Client: An arginine in a loop of my target meets both chains of my antibody Fv. The target is a bacterial colicin E3-like ribonuclease domain-containing protein.

Its sequence is: MRVTRLPVPNPSYLDSAEYLGFVHGAKRWRSQCGQRLYTWDSYHGEIEVFNKRGRHVGVLDALSGNMIKEAVKGRKIDV

The starting Fv is: VH: QITLKESGPTLVKPTQTLTLTCTVSGFSLTDDDVHWIRQPPGKALEWLGVIEDSGDKDYNAAFMSRLTITKDNSKNQVVLTMNNMDPVDTATYYCAREADTGYYLDYWGQGTLVTVSS VL: DIQMTQSPSSLSASVGDRVTITCKASQDVFNFLAWYQQKPGKAPKLLIYDATNLQTGVPDRFSGSGYGTDFTFTISSLQPEDIATYFCQQYFDYPYTFGQGTKLEIK

Computed backbone of the complex, before any changes:
Amino acid sequence: MRVTRLPVPNPSYLDSAEYLGFVHGAKRWRSQCGQRLYTWDSYHGEIEVFNKRGRHVGVLDALSGNMIKEAVKGRKIDV
Amino acid sequence: QITLKESGPTLVKPTQTLTLTCTVSGFSLTDDDVHWIRQPPGKALEWLGVIEDSGDKDYNAAFMSRLTITKDNSKNQVVLTMNNMDPVDTATYYCAREADTGYYLDYWGQGTLVTVSS
Amino acid sequence: DIQMTQSPSSLSASVGDRVTITCKASQDVFNFLAWYQQKPGKAPKLLIYDATNLQTGVPDRFSGSGYGTDFTFTISSLQPEDIATYFCQQYFDYPYTFGQGTKLEIK
């Protein structure tokens, strides 16, 4: 049975970010200024945003980088 | 009826250690983060640090060498300790709760003025 | 650290006037911006959170707008009880930082 996973688009908003590889089992990127971390939500095809301490900031559109979902307090990543 | 109240000495001599206690009511320290903020007379507010529901801490780098924040969940108390006080540390000190649905500070204590002078 | 630059530093207006105060962040803070009212000898009172949301119990003459780096706070019709200092605060990341305040007086 195939589970549909959406790839990171080419081009995408993440093209300007530094790819960090797999971190704790998921792909991770860092913003150019270093203040944000990104992960890829392959189920929704969306970018999750965290601050540098791993606190959830929101969800960005994969192409434009516009905020499309608000922060979910308590959602964290290990840094 | 969420409340926070700061208590401790109002006069401290230079080089002494300040200890302030924030007593909370209406929420549990195991559920919510508590921040410390100060305001020098006539100046902007300065964030000092936070102790999170988990017990994890973060401090403003400008103060971290002399600042300690601890808590006792069972006593509903958060304690600020600041070493080597100087007259420039004269300020009103506040504790504040971080909201349960966001990162903003929704409830503040009344504040306590601490004067540092000989 | 994220610098918050607020303007004007003071203003004087008449009852019924529309008052506007601005706040600029030195970097993108998304909507993680609050506005506070502080009266002499009192703790800050939260008015607006997440840039645009009115805190419970705050009159609807207060409003906020903006996103990213540029934010505006508005009092639509100034009342005598609105004499206070107003300031913004970012909470995108630590340290939380505050604007230096706008002292509002009534003519």

Consultant: That is target R55, numbering each chain sequentially. It sits in a basic patch with K52, R53 and K73, while target V57 and M67 offer hydrophobic surface. Every structure and binding outcome here is a computer prediction, with nothing measured.

Client: In the first trial, is the interaction likely to be reinforced by light F32G?

Consultant: No, it is likely undermined. In CDR-L1, light F32 rests against target V57 and A71, whereas glycine makes no lasting contact. Light F30 and Y67 pick up some packing, but light D93 loses its salt bridge to target K52. The hydrophobic spot probably needs a side chain to cover it, and the start remains the parent sequence.

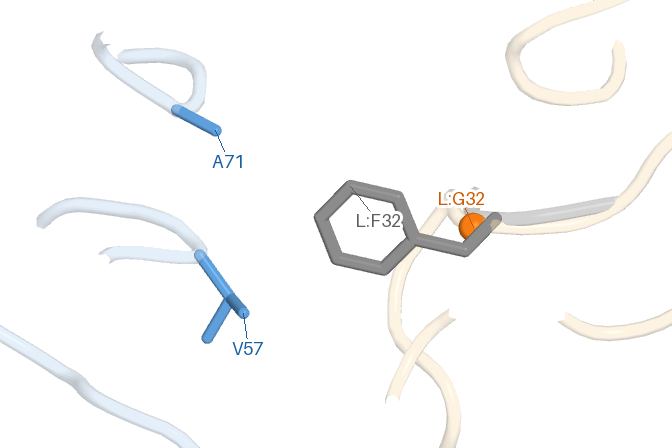
Light F32G is shown with the old side chain in gray, the new residue in orange, and target V57 and A71 in blue. Dashes in these pictures mark polar contacts in a single prediction; the text counts only contacts that most of the models share.

Client: Might a variant with light V29I and N53K be expected to bind more poorly?

Consultant: No, it should bind better, and it becomes the parent sequence. Light N53 in CDR-L2 has no stable partner, but the longer, positive lysine forms a salt bridge with target E70. Light position 29 has no steady contact either way. The bridge is the likelier explanation, although neither mutation is tried alone.

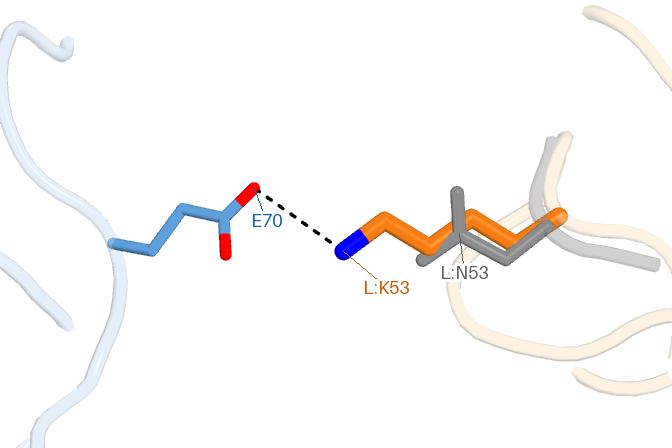
Light N53K is shown with target E70.

Client: Would you label light Y94N a gain, a loss or neutral for binding?

Consultant: A large predicted loss. Light Y94 in CDR-L3 lies against target R53, hydrogen bonds to it through the backbone, and also hydrogen bonds to R55. The variant has no reliable pose, so I can only infer that asparagine is a poor substitute for the ring.

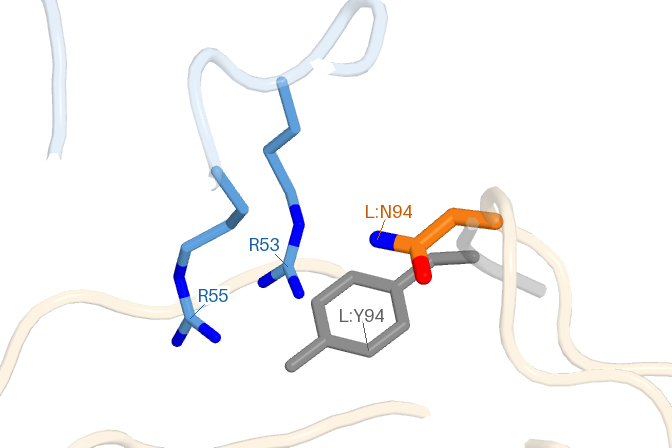
Light Y94N is shown with target R53 and R55.

Client: Were the binder to carry light Y94F, how would it fare?

Consultant: Likely on par with the parent sequence, which keeps tyrosine. Phenylalanine gives up the hydrogen bonds but packs against both target R53 and R55. Heavy D33, E52 and E98 gain salt bridges to R55, while light D93 loses one to R53. This suggests that the ring matters more than its hydroxyl.

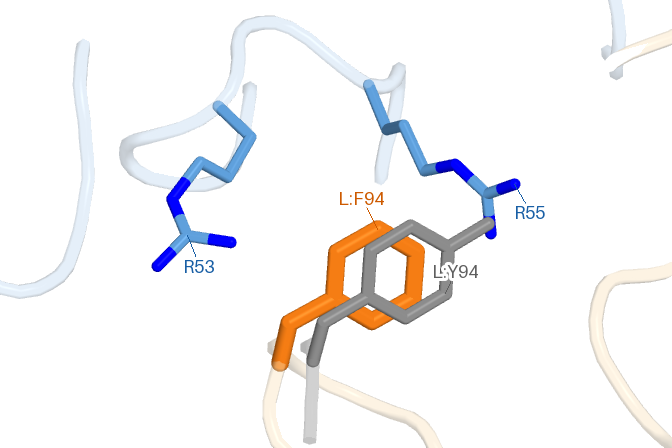
Light Y94F is shown with target R53 and R55.

Client: Does light Y96I bind more tightly than the parent sequence?

Consultant: No, predicted binding is far weaker. Light Y96 in CDR-L3 hydrogen bonds to target R55, which an isoleucine side chain cannot do. With no trustworthy pose for the variant, I cannot separate the loss of the hydroxyl from that of the ring.

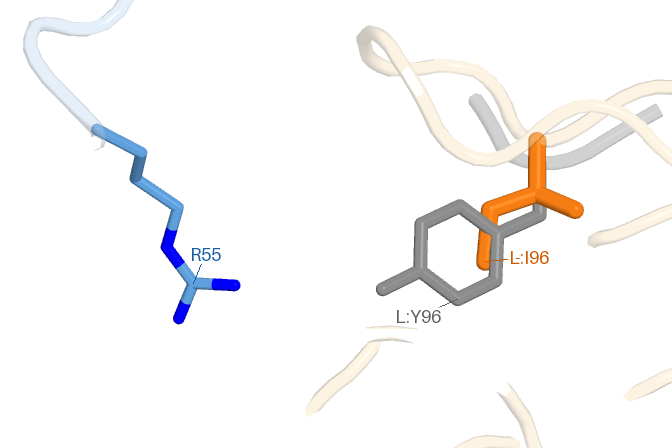
Light Y96I is shown with target R55.

Client: Does light Y94Q make this a better or a worse binder?

Consultant: A much worse one, by prediction. The tyrosine's contacts with target R53 and R55 give way to an uncertain pose. Glutamine is longer than asparagine, but a flexible amide apparently cannot replace a flat aromatic face either.

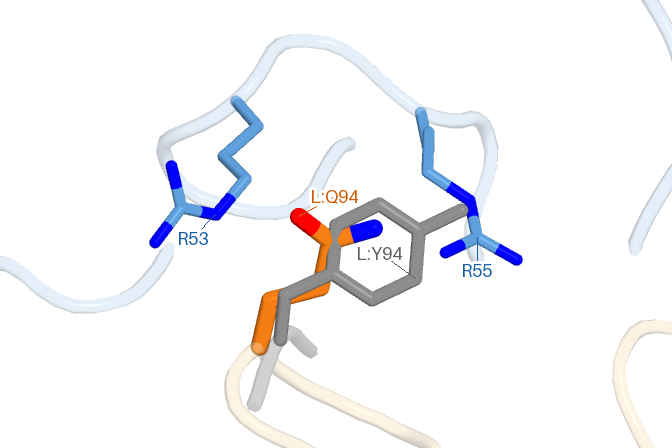
Light Y94Q, laid onto the earlier design's pose, is shown with target R53 and R55.

Client: Is heavy Y103M likely to reinforce the interaction?

Consultant: No, it likely undermines it severely. Heavy Y103 in CDR-H3 nestles against target R55 and K73 and hydrogen bonds to the backbone of H56. The variant cannot be placed with confidence. Methionine has neither ring nor hydroxyl, so it probably cannot serve both roles.

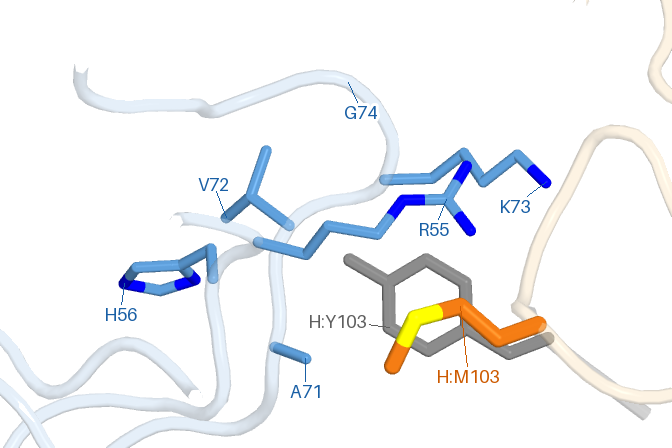
Heavy Y103M is shown with target R55, H56, K73 and nearby loop residues.

Client: Might heavy D56K be expected to bind more poorly?

Consultant: No, it should bind better, and the mutation joins the parent sequence. Neither residue at this CDR-H2 position holds a contact with the target, and elsewhere light D93 merely stops packing against target N51. The contacts do not explain the gain.

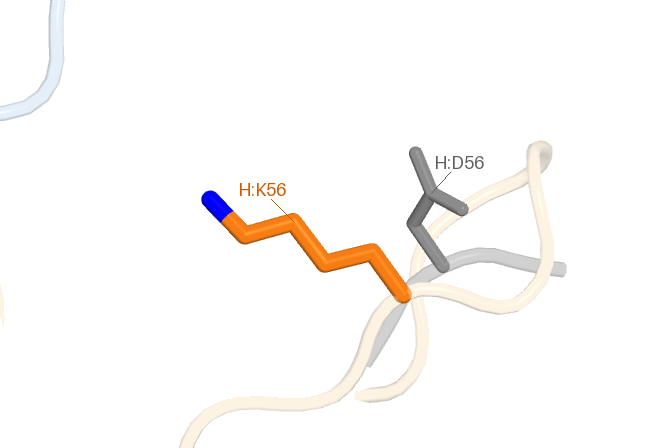
Heavy D56K is shown, with no target residue close enough to draw.

Client: Is light D93S a gain, a loss or neutral?

Consultant: A large computed loss. Light D93 in CDR-L3 hydrogen bonds to target N51 and forms salt bridges with K52 and R53, while serine only grazes Q35 and N51. Heavy E98 and light Y94 gain bonds to target R55, but these apparently cannot make up for removing a negative charge beside the basic loop.

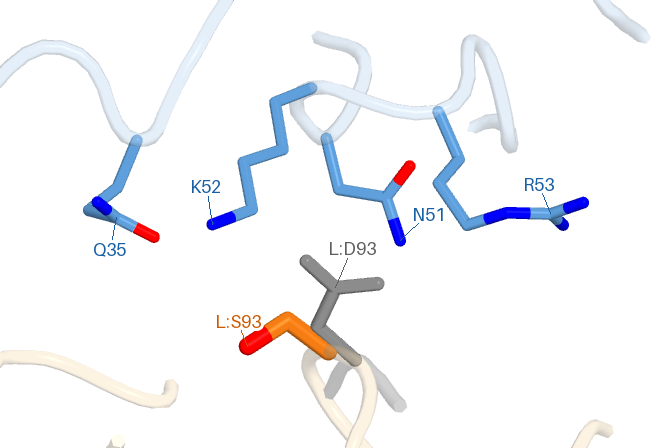
Light D93S is shown with target Q35, N51, K52 and R53.

Client: How would the binder fare with light F32L?

Consultant: Likely better than the parent sequence, so it is carried forward. Leucine keeps the contact with target V57 and gives up A71. Light F30 shifts from target V57 to V49 and L60, and light N31 settles against M67. Taken with the glycine trial, this suggests that the position needs hydrophobic bulk, and that leucine lets its neighbours fit better.

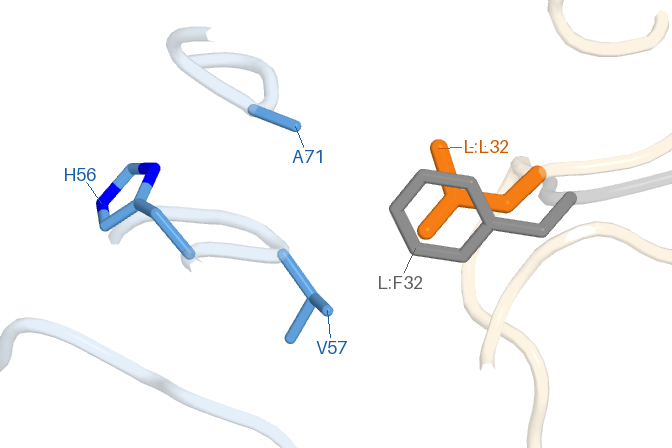
Light F32L is shown with target H56, V57 and A71.

Client: Does a variant with light L32I and Y94W bind more tightly?

Consultant: No, binding is expected to be far weaker. Isoleucine still meets target V57, and tryptophan reaches R55 as well as R53. However, heavy Y103 moves its hydrogen bond from the backbone of target H56 to that of G74, and light N31 loses target M67 and E70. The new shapes may displace their neighbours, but neither mutation can be blamed alone.

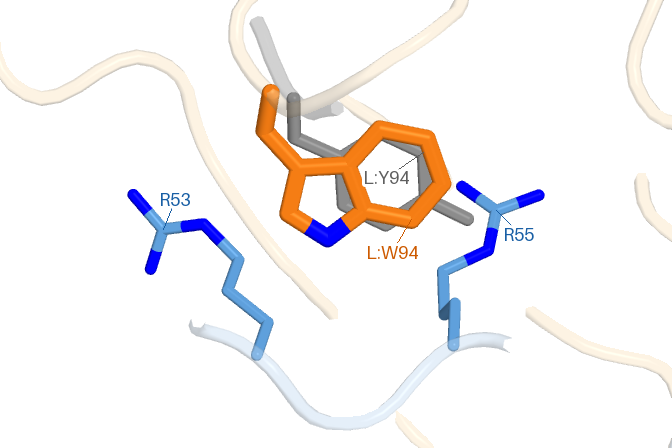
Light Y94W is shown with target R53 and R55.

Client: Would you assess heavy Y103D as a better or a worse binder?

Consultant: A far worse one, as modelled. Aspartate forms salt bridges with target R55 and K73, but loses the tyrosine's packing and its bond to the H56 backbone. Light Y91 also loses a backbone hydrogen bond to target R55. Complementary charge seems not to replace the fit of tyrosine.

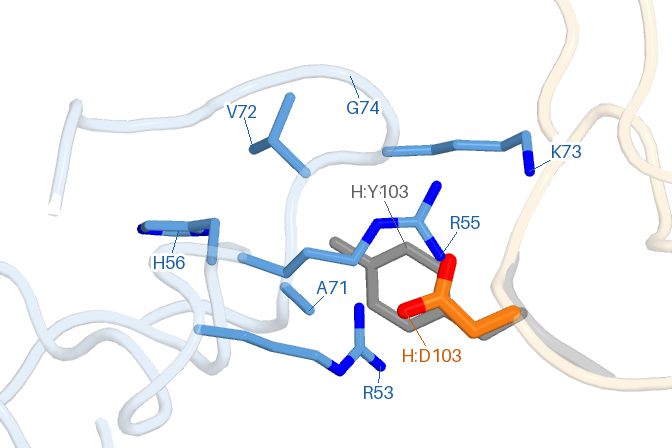
Heavy Y103D is shown with target R53, R55, H56, K73 and nearby loop residues.

Client: Are light Q27D and Y94E together likely to reinforce the interaction?

Consultant: No, they likely undermine it. In CDR-L1, light position 27 loses its contact with target Q35, while light 94 trades packing against R53 for a salt bridge. Light D28 gains a bridge to target R36, but light Y91 loses its bond to R55 and light F92 its packing against N51. Losing the ring may again be costly, though the pairing leaves that open.

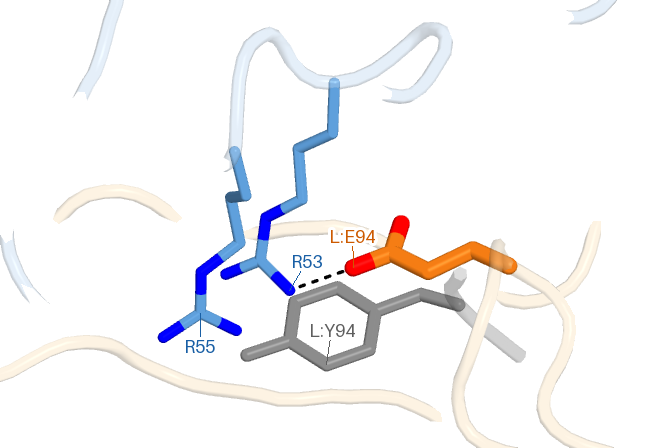
Light Y94E is shown with target R53 and R55.

Client: Might light F30D bind more poorly?

Consultant: Yes, much poorer binding is expected. Light F30 in CDR-L1 covers target R36, V49, L60 and M67. Aspartate keeps M67 and forms a salt bridge with R36, as does light D28, but it leaves V49 and L60. That hydrophobic contact is probably worth more than the new charge pairs.

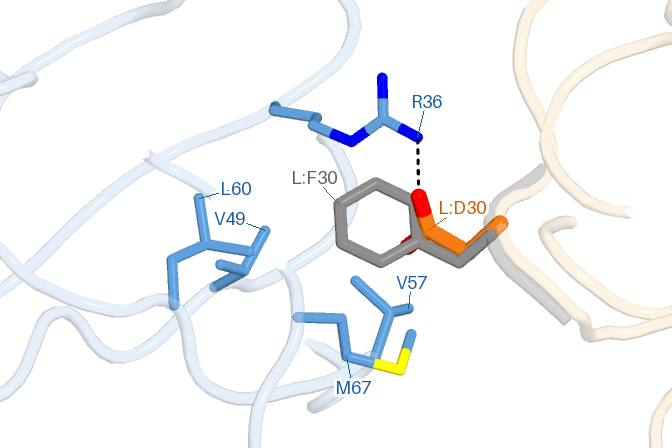
Light F30D is shown with target R36, V49, V57, L60 and M67.

Client: How would you label heavy D58W: gain, loss or neutral?

Consultant: Neutral in the prediction, so the parent sequence stands. This CDR-H2 position exchanges a salt bridge with target R53 for packing against it. Arginine can partner either an acid or a ring, and here the two seem comparable.

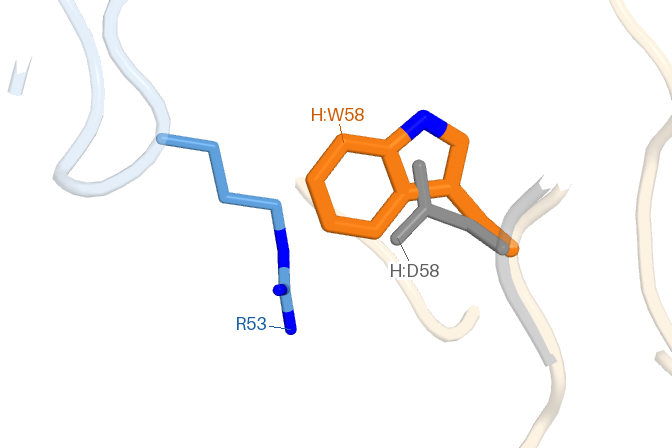
Heavy D58W is shown with target R53.

Client: Which design comes out best overall?

Consultant: The one carrying light V29I, F32L and N53K with heavy D56K. It is predicted to bind far better than the start, and its interface is modelled with confidence.

Its sequence is: VH: QITLKESGPTLVKPTQTLTLTCTVSGFSLTDDDVHWIRQPPGKALEWLGVIEDSGKKDYNAAFMSRLTITKDNSKNQVVLTMNNMDPVDTATYYCAREADTGYYLDYWGQGTLVTVSS VL: DIQMTQSPSSLSASVGDRVTITCKASQDIFNLLAWYQQKPGKAPKLLIYDATKLQTGVPDRFSGSGYGTDFTFTISSLQPEDIATYFCQQYFDYPYTFGQGTKLEIK

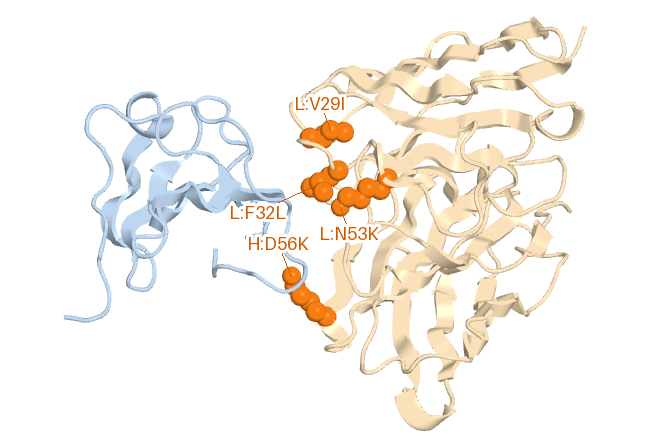
The final complex is shown with the target in pale blue, the binder in pale orange, and side chains that differ from the start as orange spheres.

Client: So what does this target want from a binder?

Consultant: The predictions favor aromatic side chains around target R53, R55 and K73: tyrosine at heavy 103 and light 96, and tyrosine or phenylalanine at light 94. They favor aspartate at light 93, beside target N51 and R53, while heavy 58 accepts aspartate or tryptophan. Target V49, V57, L60 and M67 are best served by phenylalanine at light 30 and leucine at light 32. Lysine at light 53, facing target E70, is favored together with light I29, and so is lysine at heavy 56, for no evident reason.

The predictions argue against stripping away the side chain at light 32, or replacing the key rings with polar or acidic residues. Even on this basic surface, a new salt bridge does not appear to repay lost aromatic packing.